Designing a minibinder for an RNA 2',3'-cyclic phosphodiesterase

The target, an RNA 2',3'-cyclic phosphodiesterase from Burkholderiales (possibly one domain of it): MPGQAGESLRLFYALWPDDNVRASLMGLQTLLQGRIVPQQNLHITLAFLGQQPAGALPALKDILRRLPKTRLGLTVDRMAYFNGNRIAWAGMHQTPEALFGLQRELARLLKEQGIACDDKGKFKPHVTLARDAAPPPDTFFTPFTWEANRVALVQSLTKAGGPVYTVLAERAIDQDVTVQDAAGAAARES

The starting binder, 91 residues long: MPRVLSEEEYRRLRREIARLIREAQAEVRRLAEEGRAEEALEVVRSLGERLARLAARAQRVPSGLSLRSLLGLIYRFYLDGSAEYVRRKAQ

The binder's first and third helices lie against a target helix bearing Thr30 and Leu31, the loop after it, and the target stretch from Pro137 to Phe144. All structures and binding outcomes here are computed, not measured. Each candidate is made from the working design, the best so far, and compared with it.

1. What does L73I do in the third helix, where the binder's leucine rests against target Ala23? Prediction: The substitution is computed to be neutral and is not kept. Isoleucine only grazes target Ala23 and Gly27, and binder Arg76 loses its hydrogen bond to target Ser24. Neither contact seems decisive.

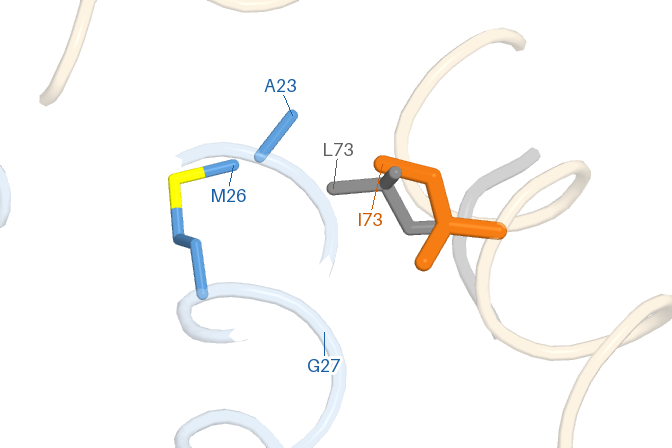
L73I near target Ala23, Met26 and Gly27, with the old side chain gray, the new one orange and target residues blue. In every panel, a dashed line is a polar contact in that particular model; the text counts only contacts that most of the models share.

2. Binder Ala18, in the first helix, sits against target Leu31. How does A18R fare? Prediction: This candidate is computed to be unfavorable. Arginine still touches target Leu31 but gains no polar partner, so its bulk and charge may be poorly suited to this hydrophobic spot.

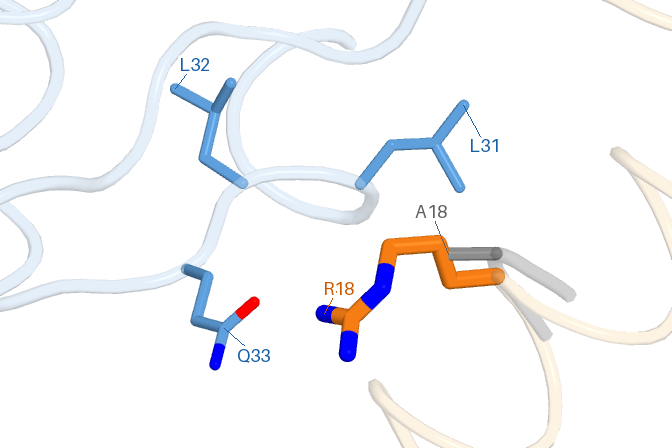
A18R beside target Leu31, Leu32 and Gln33.

3. In the third helix, binder Phe77 contacts target Ser24, Gly27, Thr142 and Phe144, and its backbone hydrogen-bonds to Thr142. What follows from F77L? Prediction: The change is computed to be strongly favorable, and it becomes the working design. Leucine keeps the backbone bonds and the contacts with target Gly27 and Phe144, and now reaches target Leu28 and Phe141. Binder Leu65 also meets target Met26. The smaller, branched side chain probably fits this hydrophobic recess better than a rigid ring.

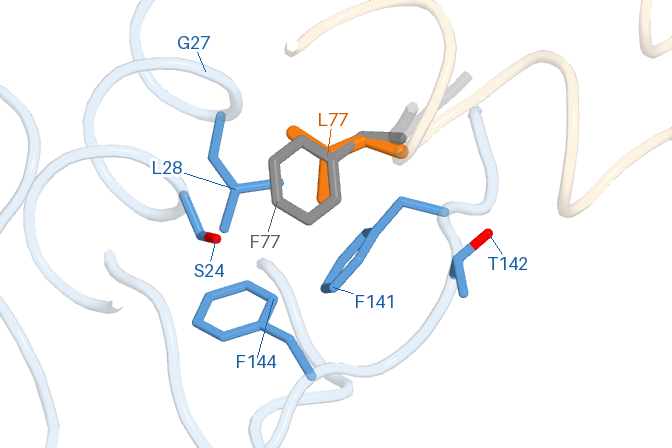
F77L among target Ser24, Gly27, Leu28, Phe141, Thr142 and Phe144.

4. Next door, binder Tyr78 lies against target Leu31, Thr139, Phe140 and Phe141. What happens with Y78K? Prediction: Lysine is computed to be highly unfavorable. The complex cannot be modelled reliably, so its contacts are unknown. Putting a charge in place of a ring amid largely nonpolar residues is a plausible cause.

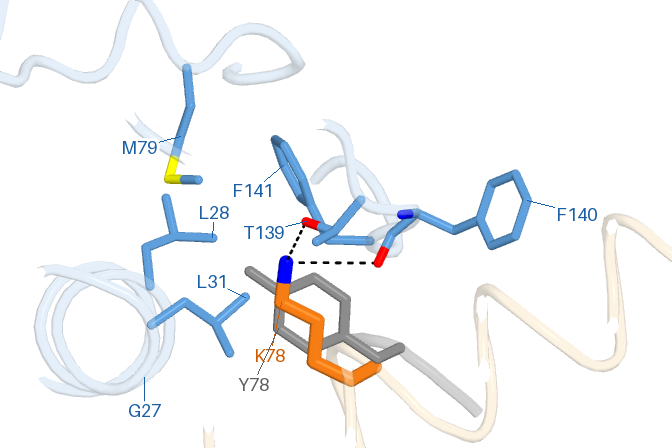
Y78K with target Leu31, Thr139, Phe140 and Phe141.

5. What if A18G removes the methyl group with which the binder touches target Leu31? Prediction: The result is computed to be unfavorable. Glycine merely brushes target Thr30 and Leu31, and binder Tyr78 loses contact with target Phe140, though binder Arg22 regains target Pro137. Looser packing and glycine's low helix propensity may both contribute.

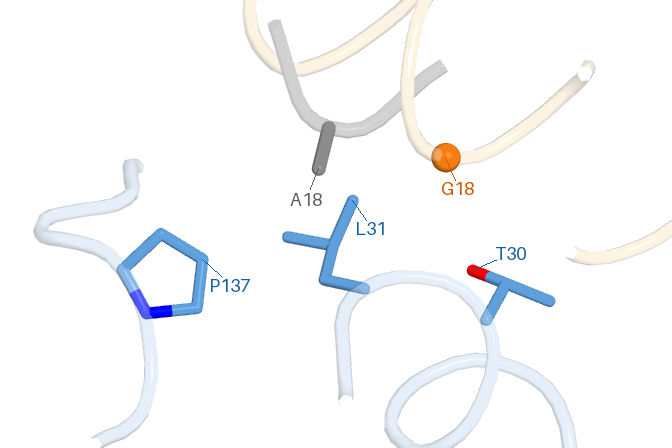
A18G near target Thr30, Leu31 and Pro137.

6. Binder Gln25, in the first helix, touches target Thr139 and Phe140 and hydrogen-bonds to the Phe140 backbone. How does Q25E compare? Prediction: Glutamate is computed to be very unfavorable. Its listed contacts match glutamine's, while others are gained and lost elsewhere, so contacts alone do not explain the drop. A negative charge near target Asp138, without glutamine's amide donor, may be responsible.

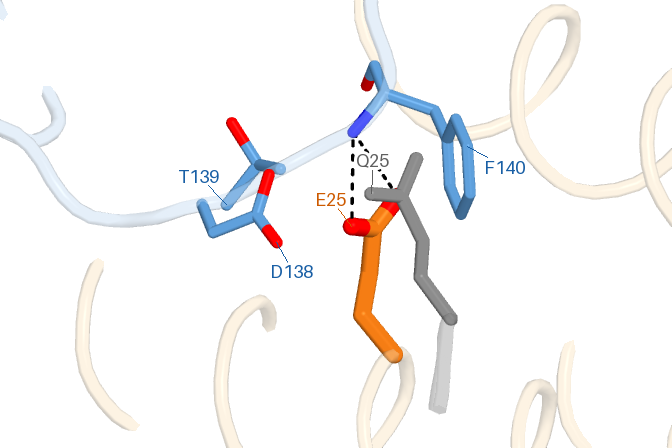
Q25E alongside target Asp138, Thr139 and Phe140.

7. Late in the third helix, binder Tyr85 leans on target Phe140. What is the effect of Y85S? Prediction: It is computed to be unfavorable. Serine makes no lasting target contact, binder Arg29 comes away from target Phe140, and binder Leu77 from target Phe141. The tyrosine ring likely helps seat this end of the interface.

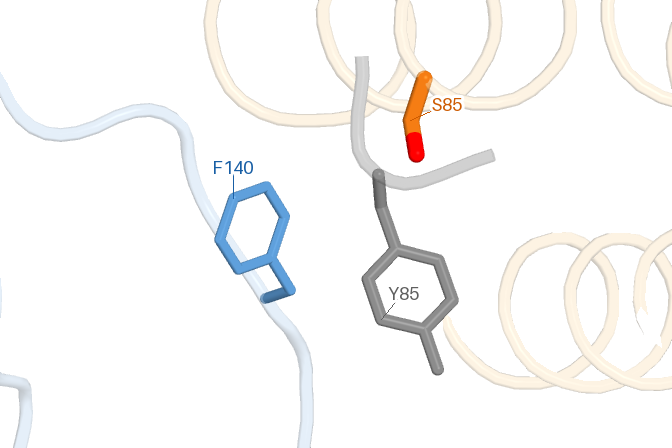
Y85S opposite target Phe140.

8. Binder Arg14, in the first helix, contacts target Thr30 and Ile36 and hydrogen-bonds to the backbone of target Leu32. What does R14M bring? Prediction: The exchange is computed to be strongly unfavorable. Methionine only skims target Thr30. It is long and flexible but lacks arginine's hydrogen-bond donors, which probably anchor the binder to this loop.

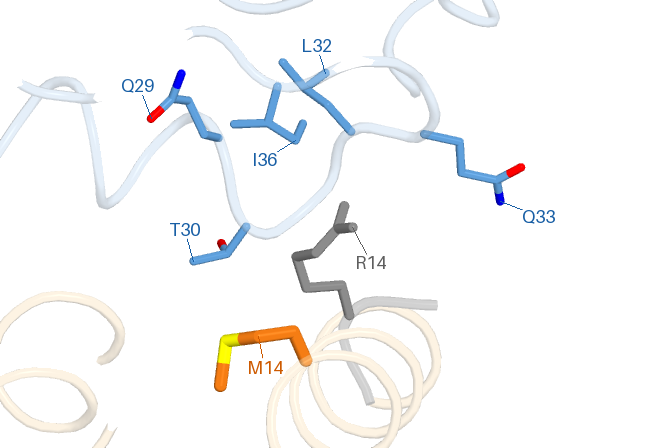
R14M near target Thr30, Leu32 and Ile36.

9. How about R14Y, which puts a ring with a hydroxyl where arginine meets target Thr30, Leu32 and Ile36? Prediction: Tyrosine is also computed to be highly unfavorable. It touches target Gln29 and Thr30 and hydrogen-bonds to their backbones, but misses Leu32 and Ile36. Evidently, hydrogen bonds to other partners do not replace arginine's reach into the loop.

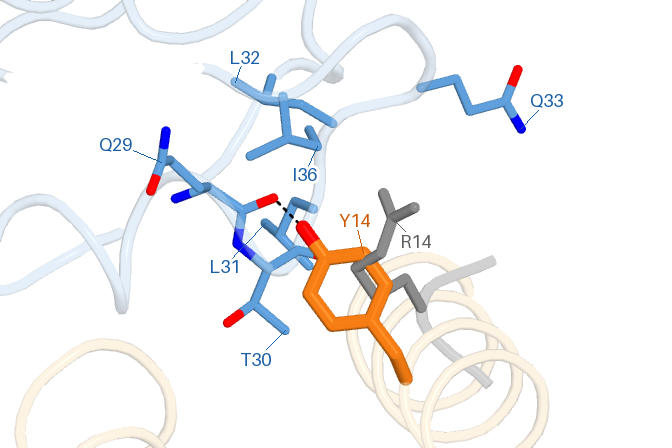
R14Y with target Gln29, Thr30, Leu32 and Ile36.

10. And R14S, a short polar residue in place of the arginine that spans target Thr30, Leu32 and Ile36? Prediction: This is computed to be unfavorable, though less so than methionine or tyrosine. Serine hydrogen-bonds to target Gln33 and the Thr30 backbone, which may partly compensate. Like the other replacements, it loses target Leu32 and Ile36.

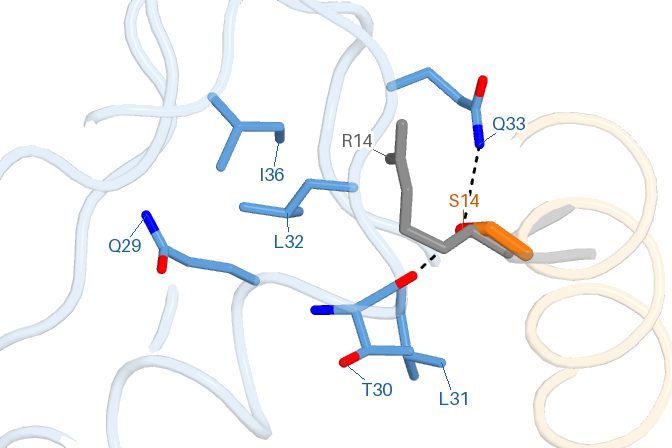
R14S with target Thr30, Leu32, Gln33 and Ile36.

11. What comes of L73A, which shortens the binder leucine lying against target Ala23? Prediction: The computed effect is negligible, and leucine stays. Alanine still touches target Ala23, while contacts elsewhere shift in both directions. Together with the isoleucine result, this suggests that side-chain size matters little here.

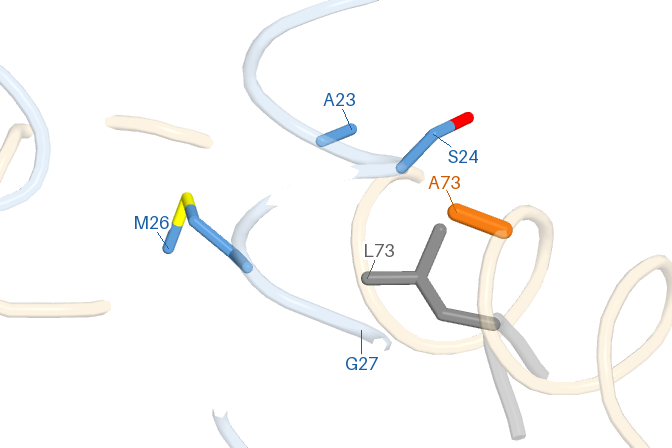
L73A near target Ala23, Ser24, Met26 and Gly27.

12. With Y78I, an aliphatic side chain replaces the binder ring that touches target Leu31, Thr139, Phe140 and Phe141. How does it fare? Prediction: The candidate is computed to be very unfavorable. Isoleucine retains only target Phe141. Hydrophobicity alone therefore seems insufficient, and tyrosine's length and broad face are probably needed to bridge the target's helix and loop.

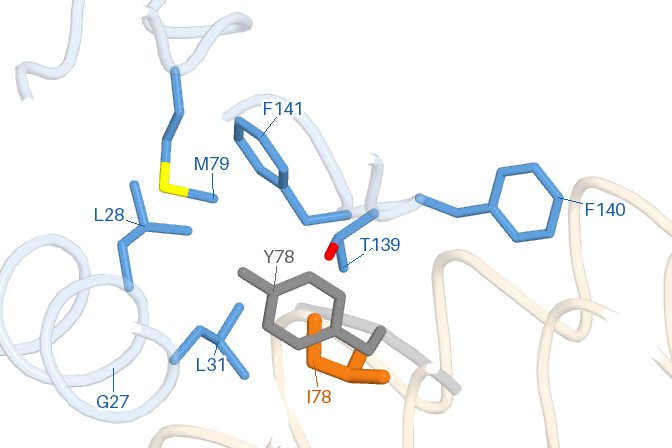
Y78I among target Leu31, Thr139, Phe140 and Phe141.

13. What does Y85D do where the binder's tyrosine meets target Phe140? Prediction: Aspartate is computed to be unfavorable. It holds no steady contact with the target, and binder Arg29 again leaves target Phe140. Since serine fares similarly, the missing ring is a likelier explanation than the added charge.

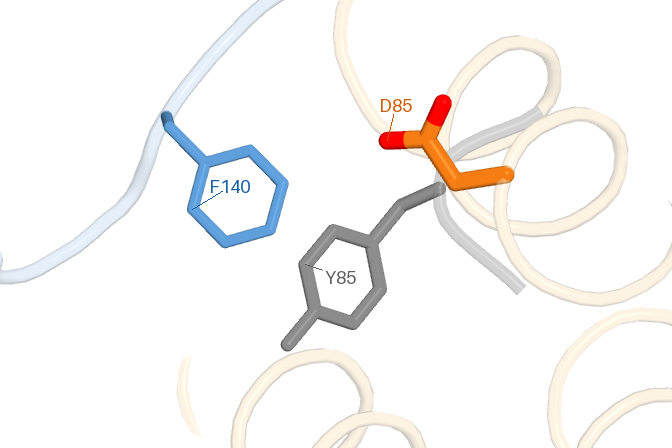
Y85D opposite target Phe140.

14. Binder Asp80, in the third helix, makes only glancing contact with target Thr142. What is the outcome of D80S? Prediction: The substitution is computed to be unfavorable. Serine touches target Thr142 just as lightly, so the contacts offer no explanation. An effect on the binder's own helix or charge is possible.

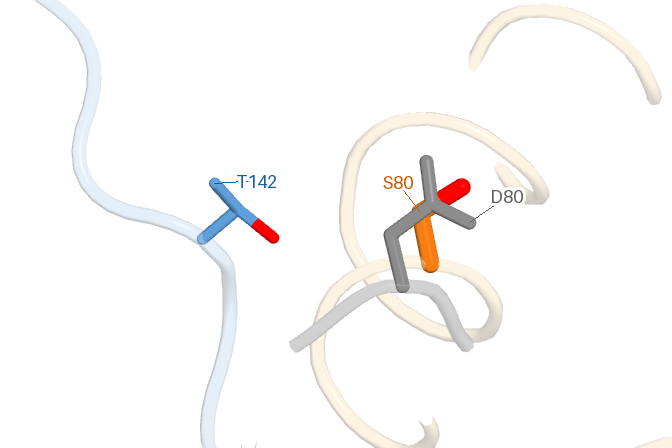
D80S beside target Thr142.

15. Binder Gly81, also in the third helix, hydrogen-bonds through its backbone to target Thr142. What does G81A change? Prediction: Alanine is computed to be favorable and is carried into the working design. The backbone bond remains, and the new methyl group nestles against target Phe140 and Phe141. It probably fills a small hydrophobic gap and may also steady the helix.

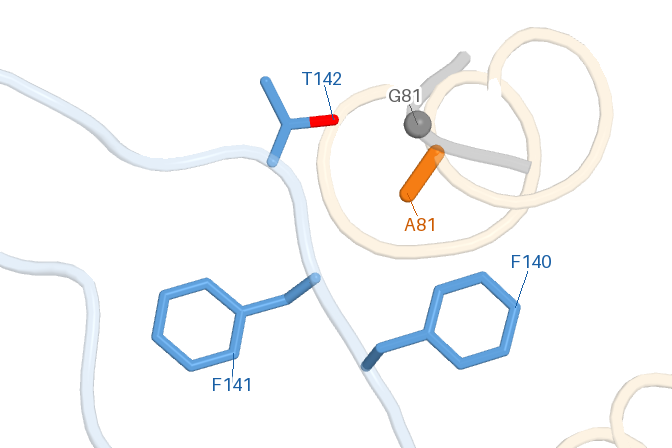
G81A against target Phe140, Phe141 and Thr142.

16. With Ala81 now in the binder, how does A18G, at the alanine touching target Leu31, turn out? Prediction: Once again it is computed to be unfavorable. Glycine hardly reaches target Thr30 and Leu31. Binder Arg22 and Gln25 form new hydrogen bonds, but binder Ile17 and Ile74 lose contacts with the target helix. The methyl group appears to matter in both backgrounds.

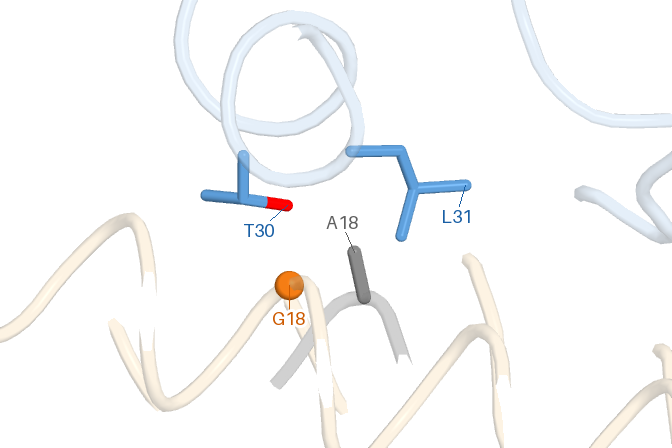
A18G near target Thr30 and Leu31.

17. Binder Leu65, in a loop, rests against target Met26. What results from L65F? Prediction: The candidate is computed to be about even with the working design and is not adopted. Phenylalanine keeps the contact with target Met26, and binder Ile21 regains target Thr139. Either hydrophobic side chain seems adequate here.

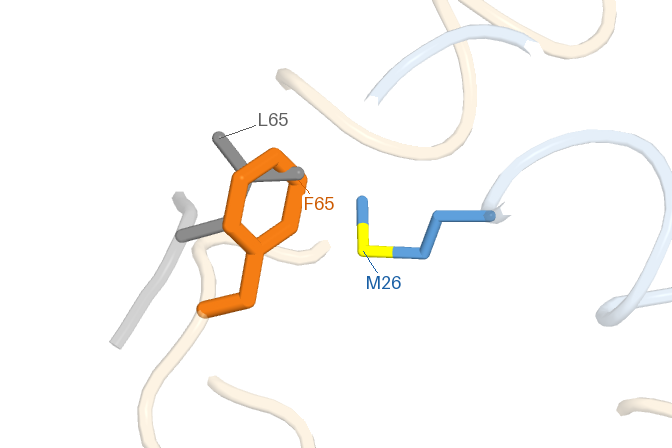
L65F beside target Met26.

The best design overall is F77L/G81A, computed to be far more favorable than the start, with a confidently modelled interface.

Its sequence: MPRVLSEEEYRRLRREIARLIREAQAEVRRLAEEGRAEEALEVVRSLGERLARLAARAQRVPSGLSLRSLLGLIYRLYLDASAEYVRRKAQ

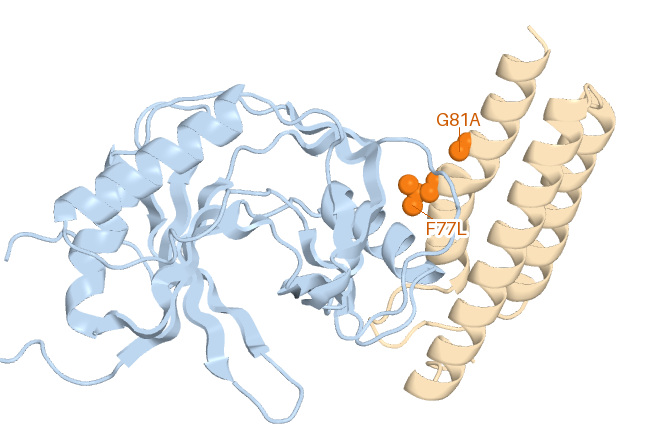
The final complex, with the target pale blue, the binder pale orange and the side chains that differ from the start as orange spheres.

What does this target want from a binder? The predictions favor a close hydrophobic fit from the third helix. Binder Leu77 reaches target Leu28, Phe141 and Phe144, Tyr78 bridges target Leu31 and the Phe140–Phe141 pair, Ala81 fills the space beside that pair, and Tyr85 covers target Phe140. The binder backbone at positions 76, 77 and 81 hydrogen-bonds to target Thr142.

In the first helix, the predictions favor binder Arg14 for its reach to the target Leu32 backbone, a compact Ala18 against target Leu31, and a neutral Gln25 at the target Phe140 backbone. Binder Arg29 forms a modelled salt bridge with target Asp138, though no candidate tests it.

The predictions argue against replacing binder Arg14 or either interface tyrosine, against glycine or arginine at binder position 18, and against glutamate at 25. They also prefer aspartate to serine at binder position 80, for unclear reasons. Binder positions 65 and 73 tolerate the nonpolar alternatives tried, with no computed gain.